# Side-chain recognition in a minibinder for archaeal SRP54

The target is the archaeal signal recognition particle SRP54 helical bundle domain-containing protein.

Target sequence: MALEGLSRGIFRSLGFLRSKRRLDEDELKEMTKSLRRALQEADFNVRQTKEIVERLEDRMREEEPRPGLDLQTHAMNILYMELV

Starting binder sequence: SSEEEAVKVLKKMSEEDRKKYMRNSWETLLDKYEKALKKAKDEEEKKKVQEKIQKEMEDMLKILIAVIKINKNN

In silico complex, binder last:
């Protein structure tokens, strides 16, 4: 998968967060399902994908966004740090 | 492009230094964003700050993905 493909997949997976203040469990699972697909299409193996997605889920449940940051930016922050 | 230039600089670094640099750069960006939001005097200005920083975050994510692709090829 080309660089643009993974980036596009990530933005697609997180795009719906721009209009949301809170995320229920069904929405969280749909987000991470979409992210899992994007990562696997970019040749992340099953173990790498599982680790990234599970950490994102846990941190979205456990952590509040930094002051003033919306939910999409919060998710992007978590994902960036897990990928780095 | 500017993304390609950033990747060129990052390729010259060790993997450990590269990760530290990218992590620190991201944290700096988030600190800048928080400060700008505190200074925003109304919702219109706040929205402009959010749009600006979102674009910068997207650009940095693209650079990170390019770096990950390099590591996978090693």
């Amino acid at each position: 998968m080309a660089l643009e493909g993974l980036s596009r997949g990530i933005f697609r997976s997180l795009g719906f967060l721009r209009s949301k203040r809170r995320l229920d469990e069904d929405e969280l699972k749909e987000m991470t399902k979409s992210l899992r697909r994007a990562l696997q299409e970019a040749d992340f193996n099953v173990r790498q994908t599982k680790e990234i997605v599970e950490r994102l889920e846990d941190r979205m449940r456990e952590e509040e966004p930094r002051p003033g940051l919306d939910l999409q930016t919060h998710a992007m922050n978590i994902l960036y740090m897990e990928l780095v | 492009s500017s993304e390609e230039e950033a990747v060129k600089v990052l390729k010259k670094m060790s993997e450990e230094d590269r990760k530290k640099y990218m992590r620190n750069s991201w944290e700096t960006l988030l600190d800048k964003y928080e400060k700008a939001l505190k200074k925003a005097k109304d919702e219109e200005e706040k929205k402009k700050v959010q749009e600006k920083i979102q674009k910068e975050m997207e650009d940095m994510l693209k650079i990170l993905i390019a770096v990950i692709k390099i590591n996978k090829n090693n």

All structures and effects here are computed predictions; no binding was measured.

## 1. E58S+L64I

Once E58S+L64I is made, the binder is predicted to grip the target more loosely than the starting design does, so the mutant is dropped. In helix 3, S58 still touches target F11 and adds a hydrogen bond to target S7, while I64 keeps leucine's contacts with target Y80, L83 and V84. These contacts do not explain the decline.

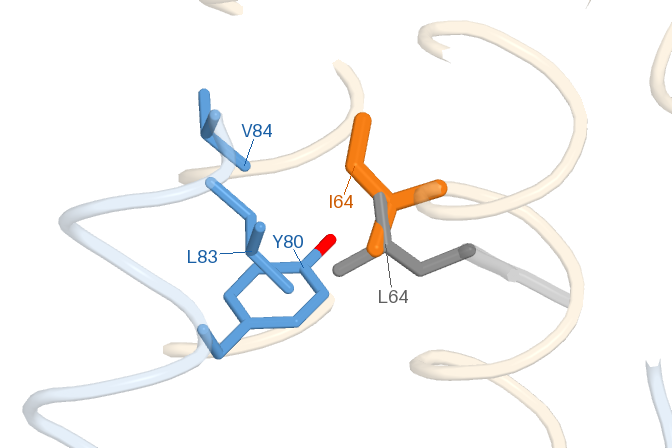
L64I beside Y80, L83 and V84, with the old side chain gray, the new one orange and target residues blue. Here and below, any dashes link polar atoms that lie close in one sampled model; only those that persist from model to model count as bonds in the text.

## 2. E27S+Q50R

Think of E27S+Q50R as neutral for predicted binding; the starting design stays. Serine in helix 2 gives up E27's salt bridge to target R66 and its packing against M81. In helix 3, the long R50 reaches target D70 and hydrogen-bonds to the G68 backbone, perhaps offsetting that loss.

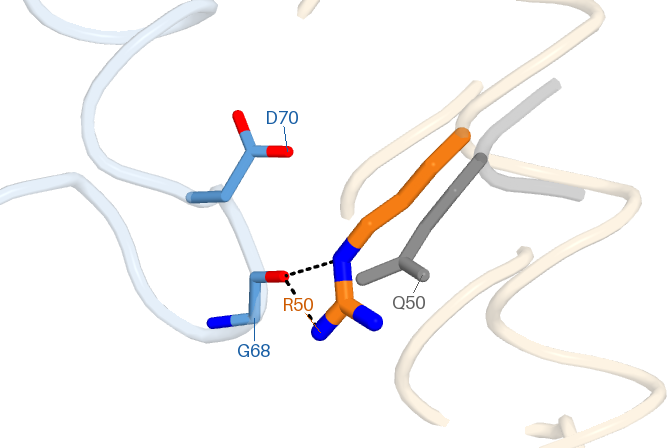
Q50R with target G68 and D70.

## 3. M22F+K62V+L64I+K72L

The prediction for M22F+K62V+L64I+K72L is reduced affinity, and it is discarded. F22 adds packing against target Y80 and V84, V62 meets target L3 and E4, and I64 keeps its partners. However, L72 cannot replace lysine's hydrogen bond to the target D43 backbone, and binder W26 and I65 lose hydrophobic contacts. Those losses may outweigh the gains.

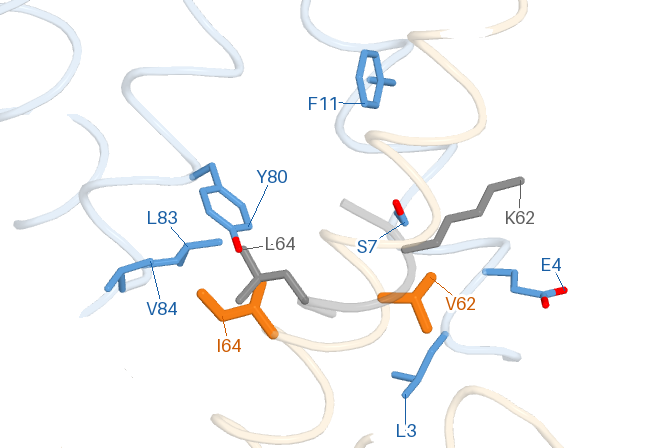
L64I and K62V with target L3, E4, S7, F11, Y80, L83 and V84.

## 4. W26Q+K72F

The modelled interface after W26Q+K72F is plausibly as stable as before, so neither mutation is kept. Q26, in helix 2, loses tryptophan's contact with target M76 but retains Y80, M81 and the hydrogen bond to N77. F72 trades its backbone hydrogen bond for packing against target F44. The large ring at 26 appears dispensable here.

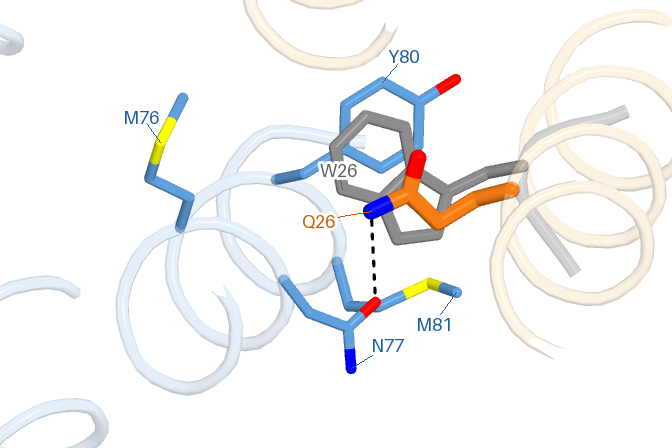
W26Q with target M76, N77, Y80 and M81.

## 5. W26M+E34Q

With W26M+E34Q, the binder is expected to hold the target more tightly, and this becomes the best design so far. Flexible M26 still lies against target Y80 and M81, though it loses M76 and N77. Further along helix 2, Q34 exchanges a salt bridge to target R66 for a hydrogen bond to the P67 backbone and packing against L69. Binder L30 also reaches L69, suggesting a closer fit to this target loop.

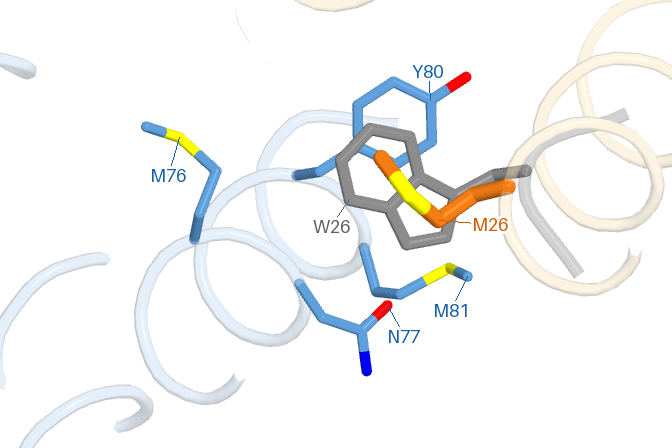
W26M with target M76, N77, Y80 and M81.

## 6. E27Y+L30I+L64F+A66M

Think of E27Y+L30I+L64F+A66M as a large downgrade to predicted binding; it is rejected. Y27 forfeits the salt bridge to target R66, F64 loses target Y80, and neighboring binder I68 leaves target L83. I30 keeps leucine's partners, and M66 gains packing against target L3. The ring at 64 may fit poorly, but no mutation is tested alone.

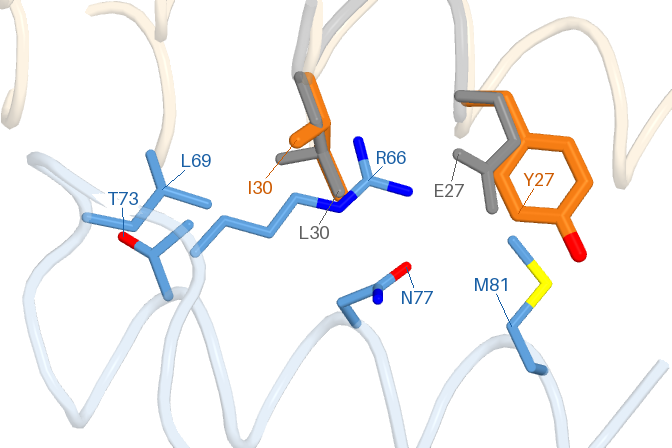
L30I and E27Y with target R66, L69, T73, N77 and M81.

## 7. M26I+L61E

M26I+L61E is predicted to be strongly affinity-reducing and is not kept. I26 loses target Y80, as does the backbone hydrogen bond from binder M22. In helix 3, E61 hydrogen-bonds to target S7 and Y80 but abandons M76. These bonds may not repay the cost of stripping water from a carboxylate in a largely hydrophobic site.

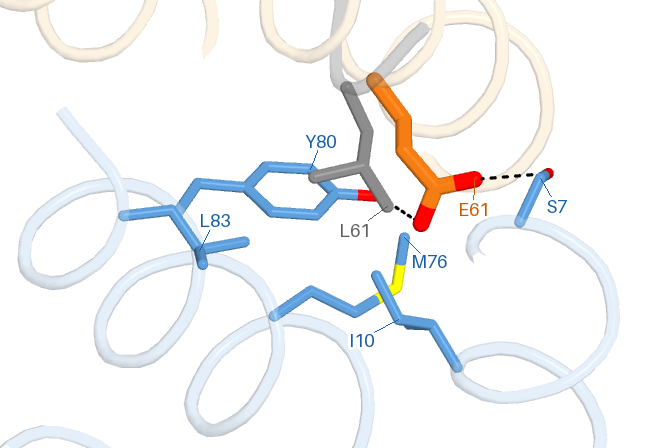
L61E with target S7, I10, M76, Y80 and L83.

## 8. R23F+Q54I+M57Y+I65T

After R23F+Q54I+M57Y+I65T, the computed interface is plausibly far less stable, and the mutant is dropped. F23 loses target V84, and T65 loses target S7. I54 trades a hydrogen bond to target R18 for packing against Q72 and M76, while Y57 adds a hydrogen bond to target N77. Binder L30 loses target L69 and N77, so the bulky tyrosine may disturb the neighboring helix's fit.

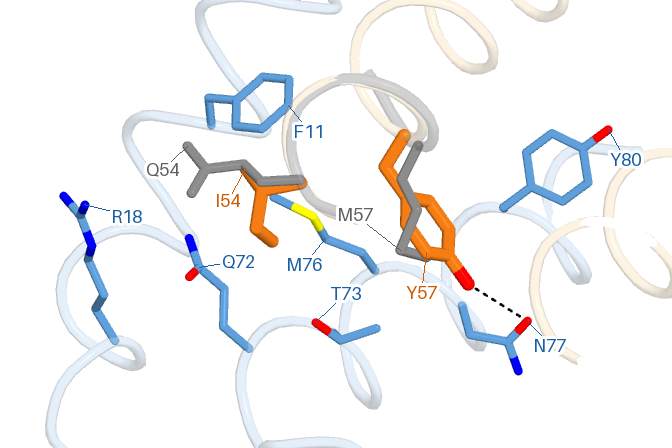
M57Y and Q54I with target F11, R18, Q72, T73, M76, N77 and Y80.

## 9. M22V+M26L+Q50M+L61R

Once M22V+M26L+Q50M+L61R is made, the predicted grip about matches that of the best design so far, which stays. V22 swaps a backbone hydrogen bond to target Y80 for contact with V84, L26 preserves methionine's partners, and M50 meets target D70. R61 loses target M76 but lies along I10, F11 and Y80 and hydrogen-bonds to S7. Arginine's long aliphatic stem may suit this site better than glutamate's short one.

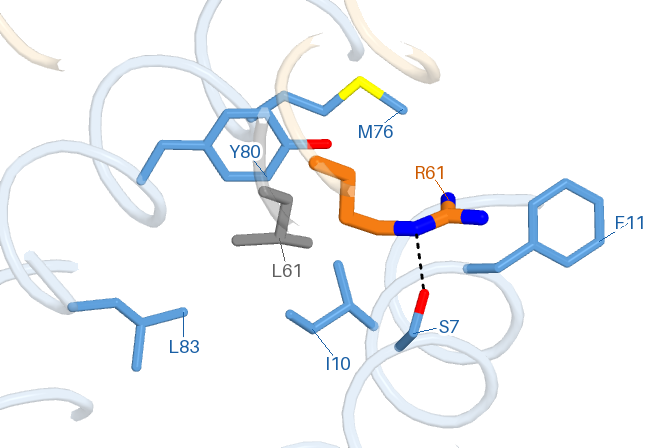
L61R with target S7, I10, F11, M76, Y80 and L83.

## 10. M22V+K69M

Think of M22V+K69M as a major setback for predicted binding; neither mutation is kept. V22 retains the backbone hydrogen bond to target Y80 and packs against Y80 and V84. In helix 3, M69 leaves target L3 and only grazes A42. Because M22V was tolerated in mutant 9, suspicion falls on K69M, although the contacts hardly explain so large a drop.

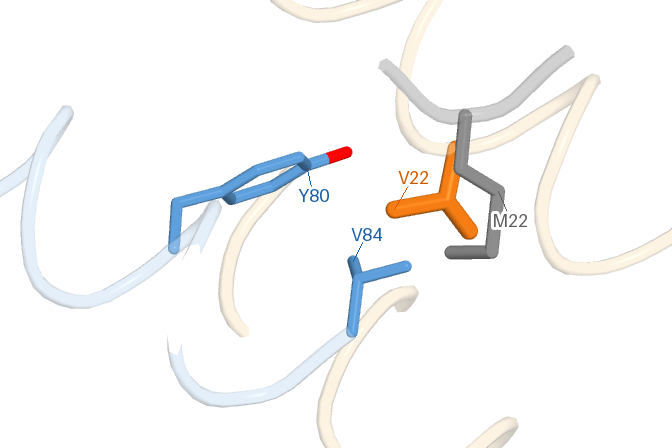
M22V with target Y80 and V84.

## 11. K47E+L61F

K47E+L61F is predicted to enhance affinity and becomes the best design so far. K47, in helix 3, had no lasting target contact, whereas E47 forms a salt bridge with target R18. F61 keeps leucine's contacts with target I10 and M76 and adds F11, L79 and Y80. The broad ring probably fills this hydrophobic site more completely, though the charge reversal may also contribute.

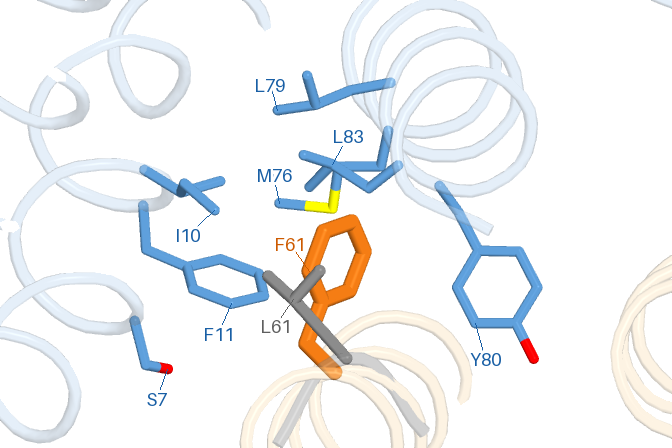
L61F with target S7, I10, F11, M76, L79, Y80 and L83.

## 12. K19R+M57E

The modelled interface after K19R+M57E is plausibly less stable, so the mutant is set aside. R19, in helix 2, touches target V84 just as lysine did. E57 remains against target T73 and M76 but loses N77. A negative charge there, with no salt bridge to compensate, is the likelier cost.

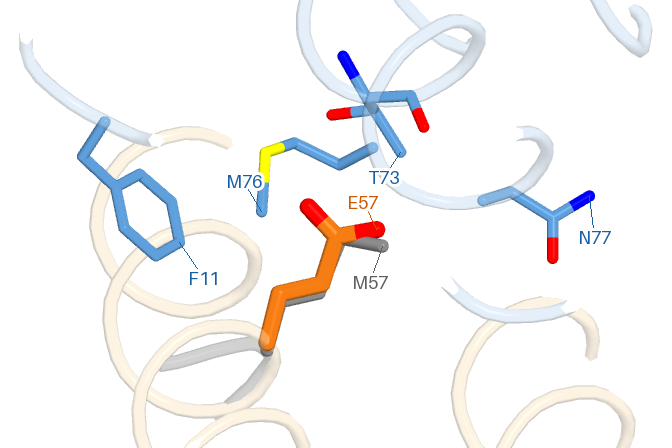
M57E with target F11, T73, M76 and N77.

## 13. R23Q+Q54L

With R23Q+Q54L, the binder is expected to hold on about as tightly as the best design so far, which is retained. Q23 preserves packing against target M81 and V84. L54 gains target Q72 but cannot hydrogen-bond to R18, and binder E47 loses its salt bridge to that arginine too. New packing may balance the lost polar contacts.

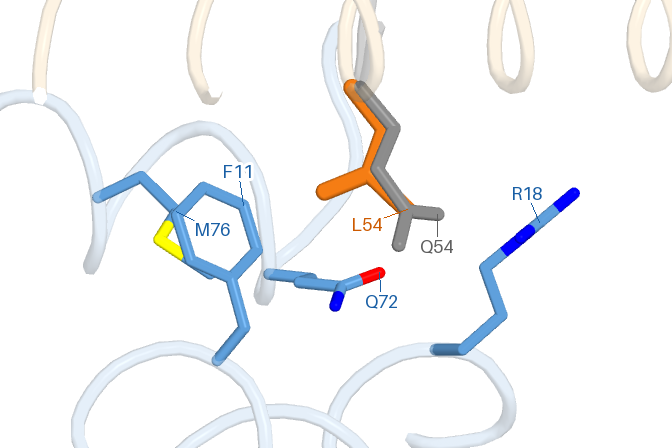
Q54L with target F11, R18, Q72 and M76.

## 14. K19V+R23I

Think of K19V+R23I as neutral in the prediction; it is not carried forward. The short V19 only brushes target V84, while I23 keeps arginine's contacts with target M81 and V84. Neither positive charge on this stretch of helix 2 appears essential.

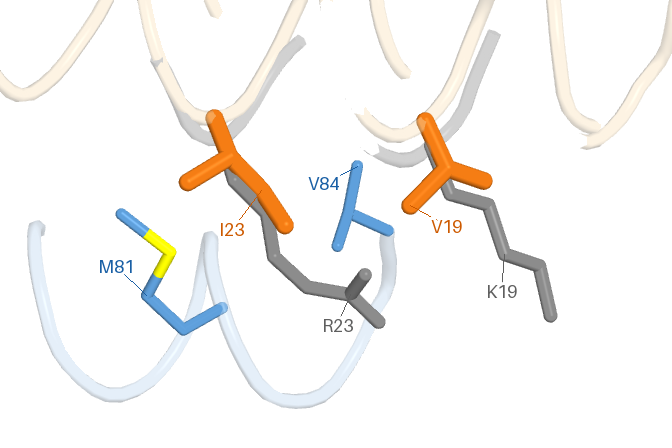
R23I and K19V with target M81 and V84.

## 15. D31L+Q54M+M57S+I68R

The prediction for D31L+Q54M+M57S+I68R is enhanced affinity, making it the best design so far. L31, like aspartate, scarcely touches target R66. M54 gives up target R18 and spreads across F11, Q72, T73 and M76. The small S57 leaves target T73 and N77, touches F11 and M76, and may make room for M54. R68 keeps target F44 and adds both packing against L83 and a hydrogen bond to its backbone. The gain comes despite loss of binder E47's salt bridge and belongs to the mutations as a set.

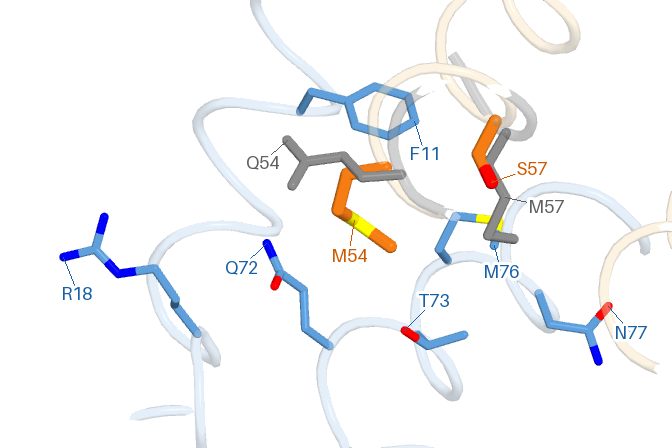
Q54M and M57S with target F11, R18, Q72, T73, M76 and N77.

## 16. L64V+A66P

After L64V+A66P, the computed interface is plausibly as stable as before, and neither mutation is adopted. V64 retains target Y80, L83 and V84, while P66, like alanine, touches target L3. Proline usually strains a helix, but no net penalty appears here.

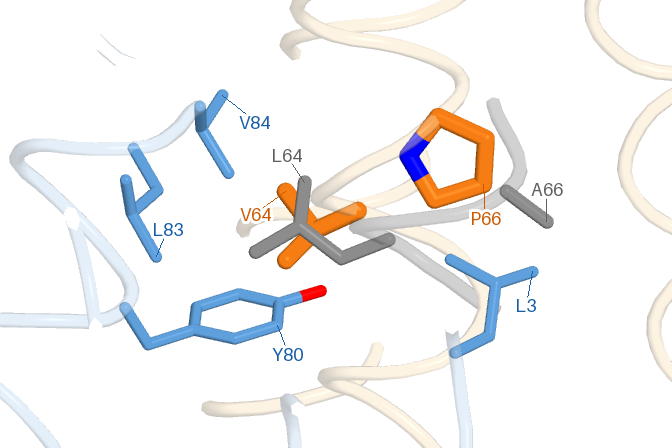
L64V and A66P with target L3, Y80, L83 and V84.

## What the target wants from a binder

Mutant 15 is the best overall, with a confidently modelled interface and far better predicted binding than the start. It carries W26M+D31L+E34Q+K47E+Q54M+M57S+L61F+I68R.

Final binder sequence: SSEEEAVKVLKKMSEEDRKKYMRNSMETLLLKYQKALKKAKDEEEKEKVQEKIMKESEDMFKILIAVRKINKNN

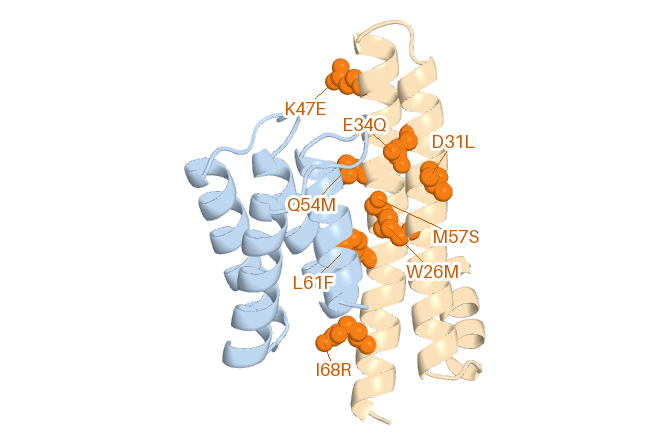
The final complex, with the target pale blue, the binder pale orange and side chains that differ from the start as orange spheres.

The predictions favor a hydrophobic center on binder helix 3: phenylalanine at 61 against target I10, F11, M76, L79, Y80 and L83, and methionine at 54 beside a small residue at 57. Leucine or valine at 64 covers target Y80, L83 and V84, while binder I65 covers target L3, L6 and S7. On helix 2, they favor methionine at 26 against target Y80 and M81, and leucine at 30 against target R66 and N77.

Around this center, they favor polar partners: binder E27 for target R66, Q34 for the target P67 backbone, and R68 for the target L83 backbone. Binder positions 19 and 23 look permissive, and contact with target R18 appears optional.

They disfavor mutants carrying glutamate at 57 or 61, tyrosine at 57, isoleucine or phenylalanine at 64, or methionine at 69. Each was tried only alongside other mutations, so these cautions remain inferences.